# Antibody Fv edits against an Ohr peroxiredoxin

Target, an Ohr-subfamily peroxiredoxin from Lactobacillales (possibly one domain): MDLFQNKALYHTEIVNADGLPGQVYVDEPHGLRLPVSSPLDSQAVGTNPEQLIGMALATCLNATIQAEEDRRGIPHQSQVRVVVELSKGSQGFEFFVDGQIMLPHLEQNQAEEFLKIAERRCPVSKLLAGSPNVKIRLVSPSN

Starting Fv: VH: EVQLVESGGGLVQPGGSLRLSCAASGYTISDDIIHWVRQAPGKGLEWIGGIDLVLNITIFSPKFKGRFTISADTSKNTAYLQMNSLRAEDTAVYYCARLNDVNAFAYWGQGTLVTVSS VL: DIQMTQSPSSLSASVGDRVTITCRASSSISSLRVHWYQQKPGKAPKLLIYSASFLESGVPSRFSGSRSGTDFTLTISSLQPEDFATYYCQQSRRRSTFGQGTKVEIK

Computed backbone of the complex, before any changes:
Amino acid sequence: MDLFQNKALYHTEIVNADGLPGQVYVDEPHGLRLPVSSPLDSQAVGTNPEQLIGMALATCLNATIQAEEDRRGIPHQSQVRVVVELSKGSQGFEFFVDGQIMLPHLEQNQAEEFLKIAERRCPVSKLLAGSPNVKIRLVSPSN
Amino acid sequence: EVQLVESGGGLVQPGGSLRLSCAASGYTISDDIIHWVRQAPGKGLEWIGGIDLVLNITIFSPKFKGRFTISADTSKNTAYLQMNSLRAEDTAVYYCARLNDVNAFAYWGQGTLVTVSS
Amino acid sequence: DIQMTQSPSSLSASVGDRVTITCRASSSISSLRVHWYQQKPGKAPKLLIYSASFLESGVPSRFSGSRSGTDFTLTISSLQPEDFATYYCQQSRRRSTFGQGTKVEIK
Repeated sequence: MDLFQNKALYHTEIVNADGLPGQVYVDEPHGLRLPVSSPLDSQAVGTNPEQLIGMALATCLNATIQAEEDRRGIPHQSQVRVVVELSKGSQGFEFFVDGQIMLPHLEQNQAEEFLKIAERRCPVSKLLAGSPNVKIRLVSPSN
Repeated sequence: EVQLVESGGGLVQPGGSLRLSCAASGYTISDDIIHWVRQAPGKGLEWIGGIDLVLNITIFSPKFKGRFTISADTSKNTAYLQMNSLRAEDTAVYYCARLNDVNAFAYWGQGTLVTVSS
Repeated sequence: DIQMTQSPSSLSASVGDRVTITCRASSSISSLRVHWYQQKPGKAPKLLIYSASFLESGVPSRFSGSRSGTDFTLTISSLQPEDFATYYCQQSRRRSTFGQGTKVEIK
């Protein structure tokens, strides 16, 4: 199925029929099924949209970085941390996303160029491009 | 239109040196990684190494480290393979190649033949 | 470095035959890093399949790729005259290595 006139390399369908609380699942036999709830619920069980967004960006960004390390023959030593916050903005509830990339095996100038390449090639980063609420940046390794 | 064109092949005596060129057009090599692959007559493909001009890194197959050097001149949009102390077993067609976004060699030059014999 | 052991080294087949070529990796490797190439005499290699199972643009659907453990397989479902060539697998994790090649000849 080609939603945007491109031949798809991968197709998946995700369903939530409950809202929150409830479940979200991959619509196939034995597909992944996760309980979901509001992060504002003190008795919350399961994951939430904030965590799912954070997991998607952290995973895709570090996989993109790994591919760039592979094509250059350097060891995979990068780490990605994504902070996601729910806050009230001028238009109601909004998510704010801070993608933090650590590249301890690269010198600063090299790390800055590597970040630009990774951001340009990461599909999730491209999907989120244009949002003022999303920032992706280098961070220094902690001692 | 992306093109890679190798040149500089020819006949050389054992112990000699030769410099191959890989001229690129249709894109700028300073944003990319250029690889060298060779193929001896009737034999398989053998990866030699590559140069990344974005991070200024070179990587070599352990077999070729020491005798072969990879460099580039961004003002000429050209990568080079310097081969020293050549031996008969270095006789091969030498290709330059470029990776696609999933790290497969999607772009190849036509190859240049190096023959090492007396 | 991960070595790719390709089999068979050659085979003879007729137009219409199903052809299967196997590459075994010396250790575990992601399918994302295994690719297949076709090479005709006097020509540069041509990318056929990337990331084990995805066809490069313009490659006919009779070509397919799959994986079972460390074994990667290229299949031609119905061999055509233009498919007589040598086929190589390649791994691209860090330092690239190629299989030794499989020559497919007309019977």

The site spanned the target helix bearing Asp70, Arg71 and Arg72, the following Gly73–Pro75 loop, and a second helix bearing Gln110 and Phe114. All structures and binding outcomes here were predicted computationally, not measured.

Numbering is sequential along each chain. Binder residues are marked heavy or light, and unmarked residues are the target's. Each variant was compared with the parent sequence, the best design up to that point.

## Heavy p.Leu55Phe, light p.Arg33Tyr

These aromatic edits were computed to be unfavorable, yielding no reliable pose. Heavy Leu55 (CDR-H2) had rested against Arg72, Gln110 and Phe114, while light Arg33 (CDR-L1) formed a salt bridge with Asp70 that neutral tyrosine cannot supply.

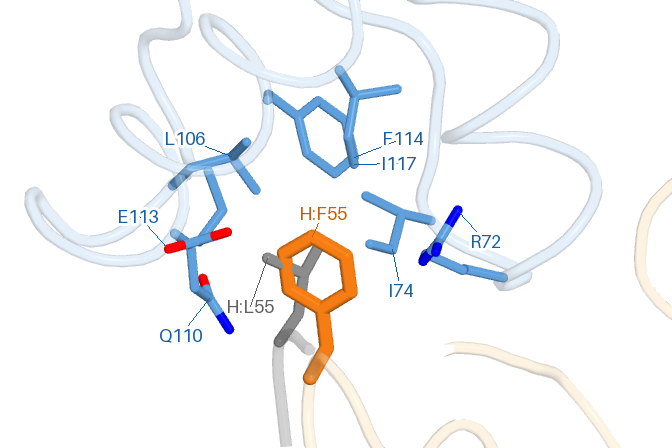
Heavy p.Leu55Phe near Arg72, Gln110 and Phe114, with the old side chain gray, the new orange and target residues blue. The close-ups each come from a single predicted structure, whose polar contacts are dashed; the description keeps to bonds found in a majority of the models.

## Heavy p.Leu55Trp, heavy p.Ile59Thr

The calculation disfavored this CDR-H2 pair and could not place the binder confidently. Tryptophan may have crowded the leucine's space, while threonine added polarity where heavy Ile59 had met Gly73.

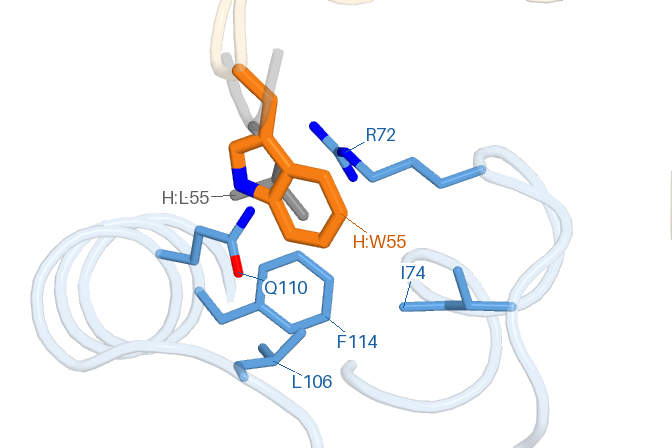
Heavy p.Leu55Trp near Arg72, Gln110 and Phe114.

## Heavy p.Asp52Asn, light p.Phe54Leu, light p.Arg94Gly

Predicted affinity fell with these edits, and the pose was uncertain. Asparagine removed the charge pairing heavy Asp52 (CDR-H2) with Arg72. Light Phe54 (CDR-L2) and light Arg94 (CDR-L3), both shortened, had contacted Leu9 and Gly73, respectively.

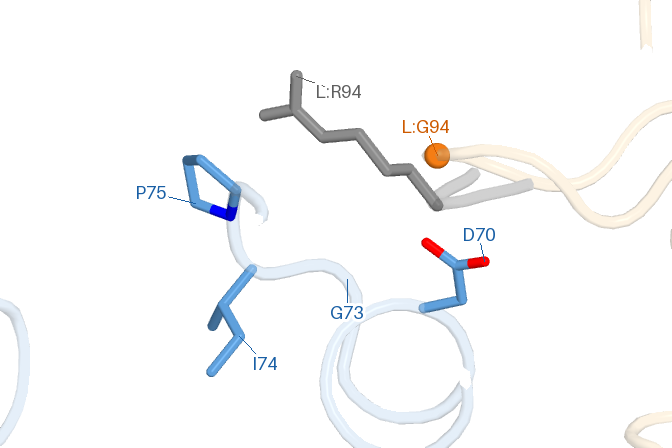
Light p.Arg94Gly, overlaid on the parent pose, near Asp70 and Gly73–Pro75.

## Heavy p.Ile33Gln, light p.Arg93Asn, light p.Arg94Lys

This combination was expected to reduce affinity and gave no dependable pose. Heavy Ile33 (CDR-H1) had lain against Arg71 and Arg72, whose hydrocarbon stems may suit polar glutamine poorly. The light-chain edits altered side chains beside Asp70 and Gly73.

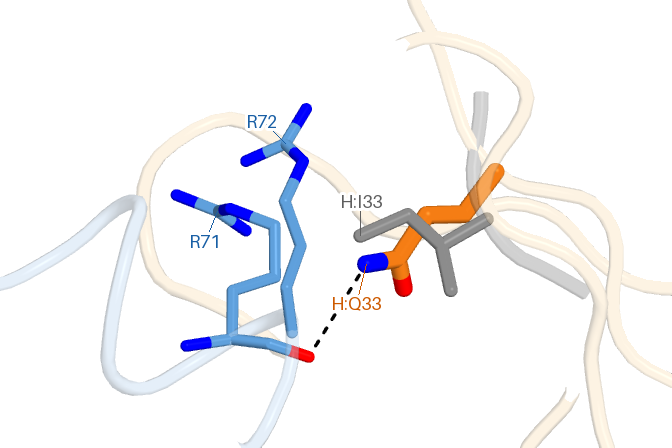
Heavy p.Ile33Gln near Arg71 and Arg72.

## Light p.Tyr50Val, light p.Arg93Leu

These aliphatic replacements were disfavored by the calculation, with no settled pose. Light Tyr50 (framework) had only grazed Leu9, and light Arg93 (CDR-L3) Asp70, so direct contacts explained little.

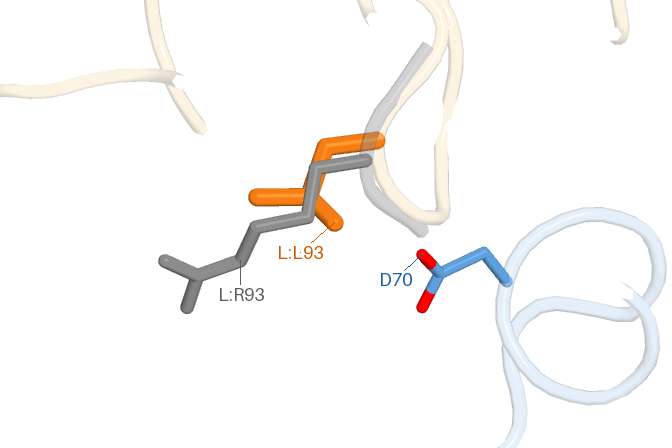
Light p.Arg93Leu near Asp70.

## Heavy p.Asn103Ile, light p.Arg93Tyr

Predicted affinity dropped for this pair, leaving the pose unresolved. Isoleucine could not reproduce the hydrogen bonds from heavy Asn103 (CDR-H3) to Arg71 and the Ala67 backbone, and tyrosine removed a positive charge near Asp70. Either could have mattered.

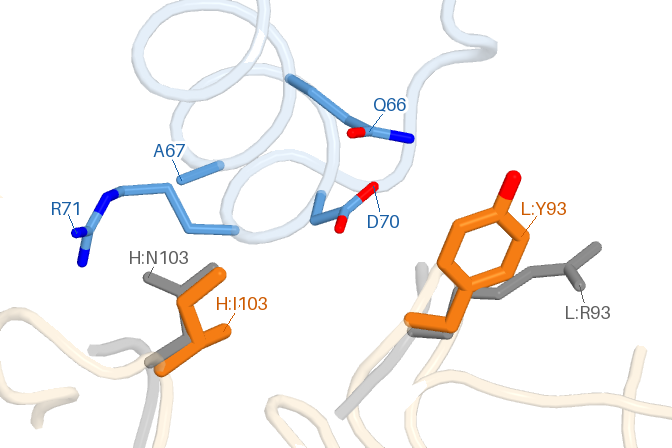
Heavy p.Asn103Ile and light p.Arg93Tyr near Ala67, Asp70 and Arg71.

## Heavy p.Asp52Tyr, heavy p.Leu99Asp, heavy p.Asn103Tyr

Together these were computed to be unfavorable, and no convincing pose emerged. They removed the acid paired with Arg72, put a charge where heavy Leu99 (CDR-H3) had leaned on Arg71, and replaced a small hydrogen-bonding residue with a ring.

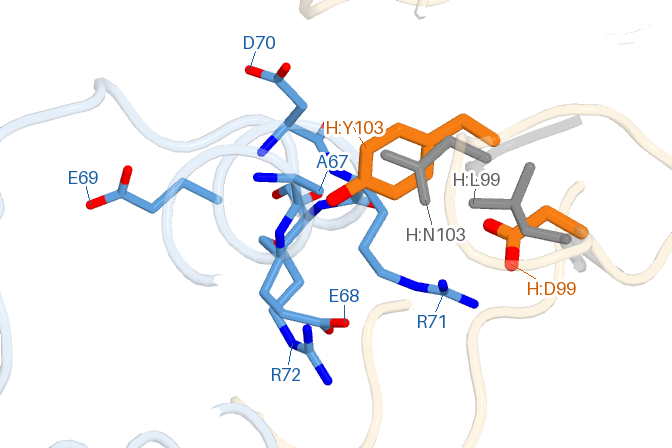
Heavy p.Asn103Tyr and p.Leu99Asp, overlaid on the parent pose, near Ala67–Arg72.

## Heavy p.Ile59Val, heavy p.Leu99Tyr

Predicted affinity rose sharply with these edits, which entered the parent sequence. Valine kept the Gly73 contact and tyrosine the Arg71 contact, perhaps offering arginine a broader surface for stacking. Heavy Asp32 also gained a salt bridge with Arg121, and light Arg94 reached Ile74. Neither edit was tested alone.

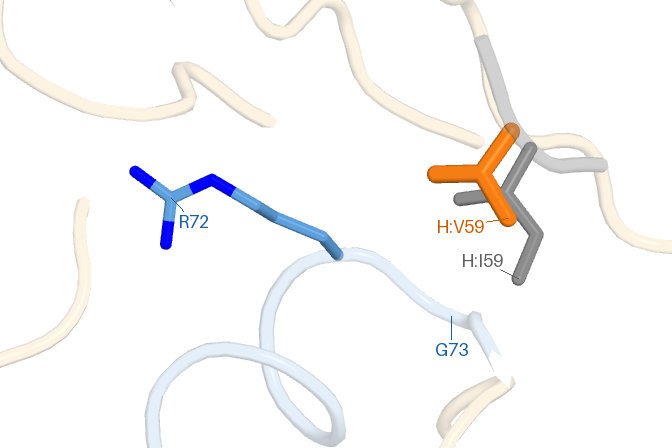
Heavy p.Ile59Val near Arg72 and Gly73.

## Heavy p.Ile33Leu, heavy p.Tyr99Leu, light p.Tyr50Val

The calculation disfavored this variant. Both leucines preserved their predecessors' arginine contacts, light Val50 lost the faint touch on Leu9, and heavy Ile57 gained Ile74. The contacts offered no clear cause, though losing the ring beside Arg71 may have contributed.

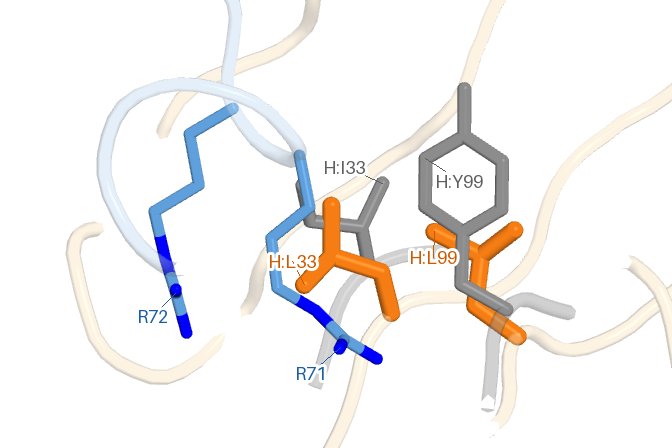
Heavy p.Ile33Leu and p.Tyr99Leu near Arg71 and Arg72.

## Heavy p.Ile33Val, heavy p.Asn103Val

The two valines were expected to enhance affinity and were carried forward. Heavy Val33 kept Arg72 but released Arg71, and heavy Val103 traded hydrogen bonds for packing against Ala67, Asp70 and Arg71.

Asp70 gained a salt bridge from light Arg93 and a backbone hydrogen bond from light Arg94, while heavy Leu55 reached Glu113. Arg121 lost both its bridge to heavy Asp32 and a potentially repulsive neighbor, heavy Arg98. The smaller side chains may have allowed better seating around Asp70.

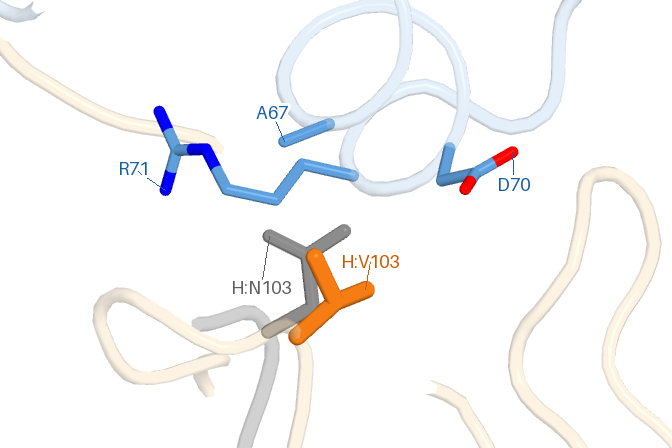
Heavy p.Asn103Val near Ala67, Asp70 and Arg71.

## Heavy p.Val33Gln, light p.Arg33Ile, light p.Tyr50Leu

Predicted affinity fell steeply for this set, with no credible pose. Glutamine again replaced a nonpolar contact with Arg72, and isoleucine removed light Arg33's bridge to Asp70. Light Tyr50 had been only marginally involved.

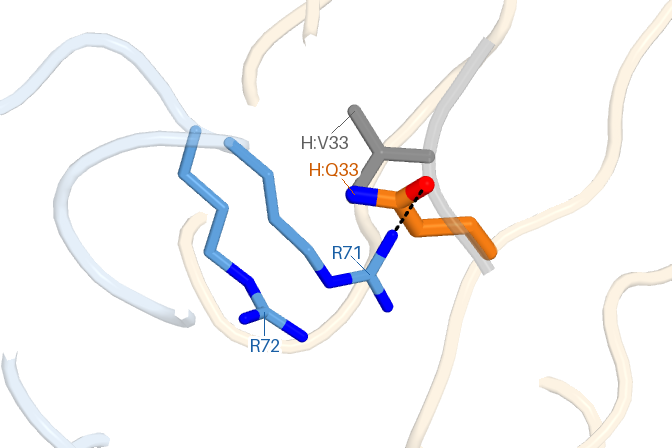
Heavy p.Val33Gln near Arg71 and Arg72.

## Heavy p.His35Thr, heavy p.Asn56Gln

These edits were computed to be strongly unfavorable. Heavy His35 (CDR-H1) had hydrogen-bonded to the Arg71 backbone, which the shorter threonine probably could not reach. Heavy Gln56 (CDR-H2) lost asparagine's light touch on Gln110. Heavy Val59 also left Gly73, although light Arg93 gained packing against Asp70.

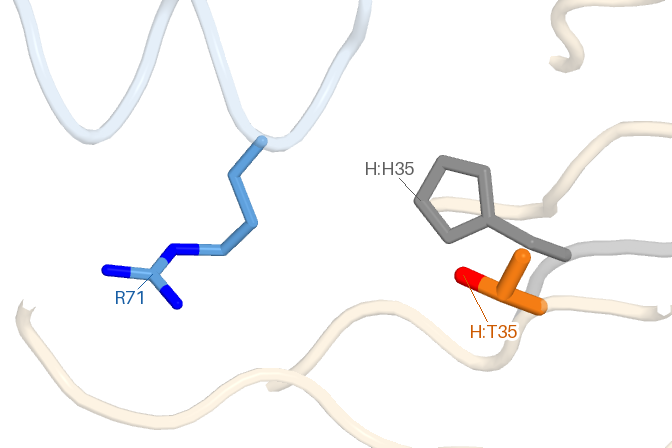
Heavy p.His35Thr near Arg71.

## Heavy p.Ile57Leu, light p.Arg94Gly, light p.Ser96Pro

The calculation favored this combination, which became the parent sequence. Heavy Leu57 (CDR-H2) kept the Ile74 contact. Light Gly94 gave up Ile74 and Pro75 but retained the backbone bond to Asp70, which needs no side chain. Light Pro96 just brushed Gly73, where serine had made no steady contact.

Light Arg95 now met Pro75, heavy Trp47 replaced heavy Val59 against Gly73, and heavy Asn56 gained a backbone bond to Gln110, while packing on Ala67 was lost. Glycine and proline may have reshaped CDR-L3. Glycine had also appeared in a disfavored variant, so context probably mattered.

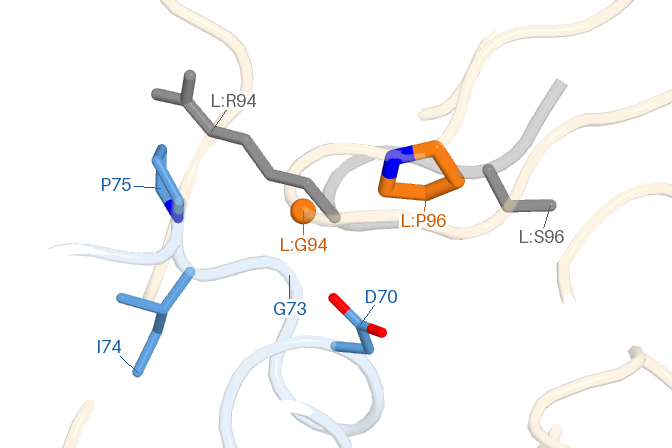
Light p.Arg94Gly and p.Ser96Pro near Asp70 and Gly73–Pro75.

## Heavy p.Leu57Arg, heavy p.Val103Asn

This polar pair was expected to reduce affinity. Heavy Arg57 exchanged Ile74 packing for a hydrogen bond to the Arg72 backbone, and heavy Asn103 regained its bonds to Ala67 and Arg71. The pose shifted, adding contacts through heavy Asp32 and heavy Val54 but breaking those of heavy His35 with Arg71 and heavy Trp47 with Gly73. The gains apparently did not compensate.

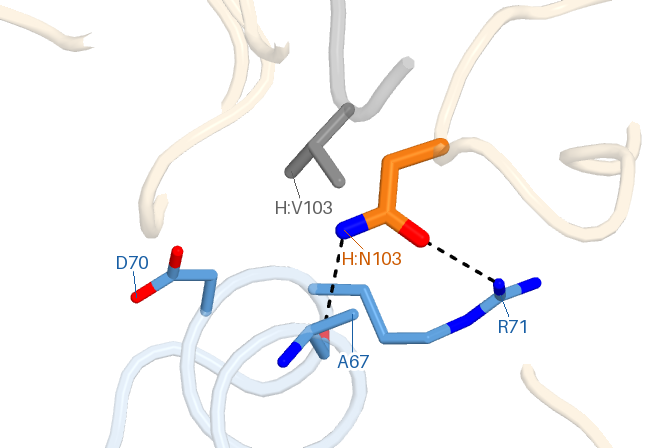
Heavy p.Val103Asn near Ala67, Asp70 and Arg71.

## Heavy p.Tyr99Leu, light p.Gly94Arg

Predicted affinity declined with these reversions. Leucine still met Arg71, and light Arg94 recovered Ile74 and Pro75, but the recently gained contacts of heavy Trp47, heavy Asn56 and light Arg95 disappeared. Both variants restoring heavy Leu99 were disfavored, suggesting a preference for tyrosine without isolating it.

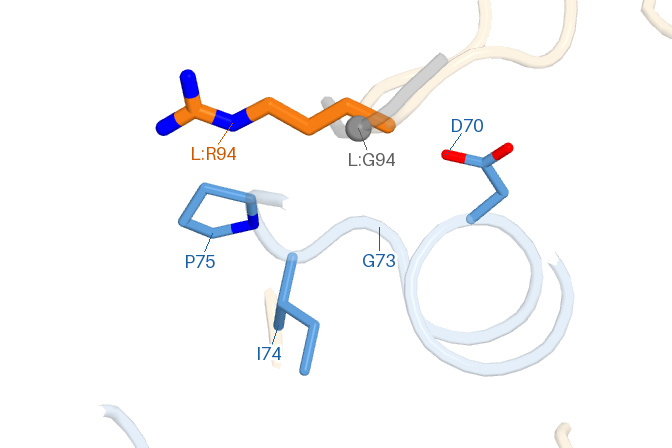
Light p.Gly94Arg near Asp70 and Gly73–Pro75.

## Heavy p.Asp52Asn, heavy p.Leu55Met, light p.Ser92Thr

The calculation strongly disfavored these conservative-looking edits and produced no reliable pose. The acid facing Arg72 was again neutralized, and flexible methionine replaced the leucine against Gln110, Glu113 and Phe114. Light Ser92 (CDR-L3) had scarcely reached Asp70.

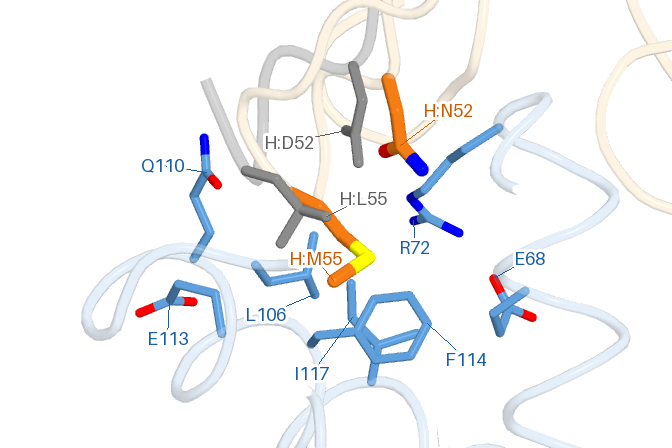
Heavy p.Leu55Met and p.Asp52Asn, overlaid on the parent pose, near Arg72, Gln110 and Phe114.

## Heavy p.Val54Pro, heavy p.Leu55Phe, light p.Gly94Pro

Predicted affinity fell markedly with this set, and the pose was undetermined. Heavy Val54 had skimmed Glu113 and Ile117, beside the leucine that phenylalanine replaced. Proline restricts the backbone and lacks an amide hydrogen, so it may have distorted CDR-H2 or disturbed light Gly94's bond to Asp70.

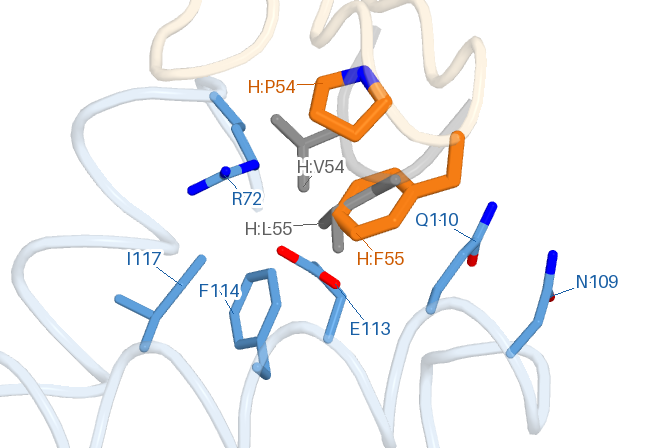
Heavy p.Leu55Phe and p.Val54Pro near Gln110, Glu113, Phe114 and Ile117.

## The resulting design

The best design carried heavy p.Ile33Val, p.Ile57Leu, p.Ile59Val, p.Leu99Tyr and p.Asn103Val, with light p.Arg94Gly and p.Ser96Pro. The calculation strongly favored it over the start, with moderate confidence in the interface.

Final Fv: VH: EVQLVESGGGLVQPGGSLRLSCAASGYTISDDVIHWVRQAPGKGLEWIGGIDLVLNLTVFSPKFKGRFTISADTSKNTAYLQMNSLRAEDTAVYYCARYNDVVAFAYWGQGTLVTVSS VL: DIQMTQSPSSLSASVGDRVTITCRASSSISSLRVHWYQQKPGKAPKLLIYSASFLESGVPSRFSGSRSGTDFTLTISSLQPEDFATYYCQQSRGRPTFGQGTKVEIK

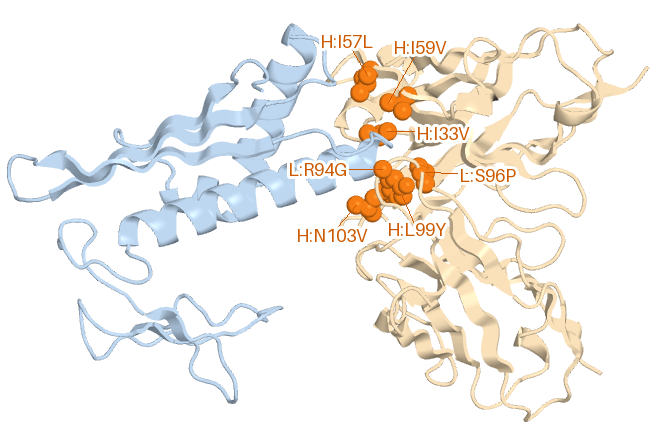
The final complex, with the target pale blue, the binder pale orange and changed side chains as orange spheres.

## What this target wants from a binder

Edits always came in combination, so individual preferences remain inferences. The predictions favored complementary charges on the Asp70–Arg72 stretch: heavy Asp52 facing Arg72, and light Arg33 and Arg93 facing Asp70. Around these they favored tyrosine at heavy 99 against Arg71, histidine at heavy 35 for its backbone, and compact valines at heavy 33 and 103.

Against the second helix, they favored leucine at heavy 55. The Gly73–Pro75 loop was best served by heavy Trp47, heavy Leu57 and a CDR-L3 with light Gly94, Arg95 and Pro96.

The calculations argued against removing those charges, enlarging or otherwise replacing heavy Leu55, putting glutamine at heavy 33, shortening heavy His35, or trading nonpolar packing at heavy 57 and 103 for hydrogen bonds.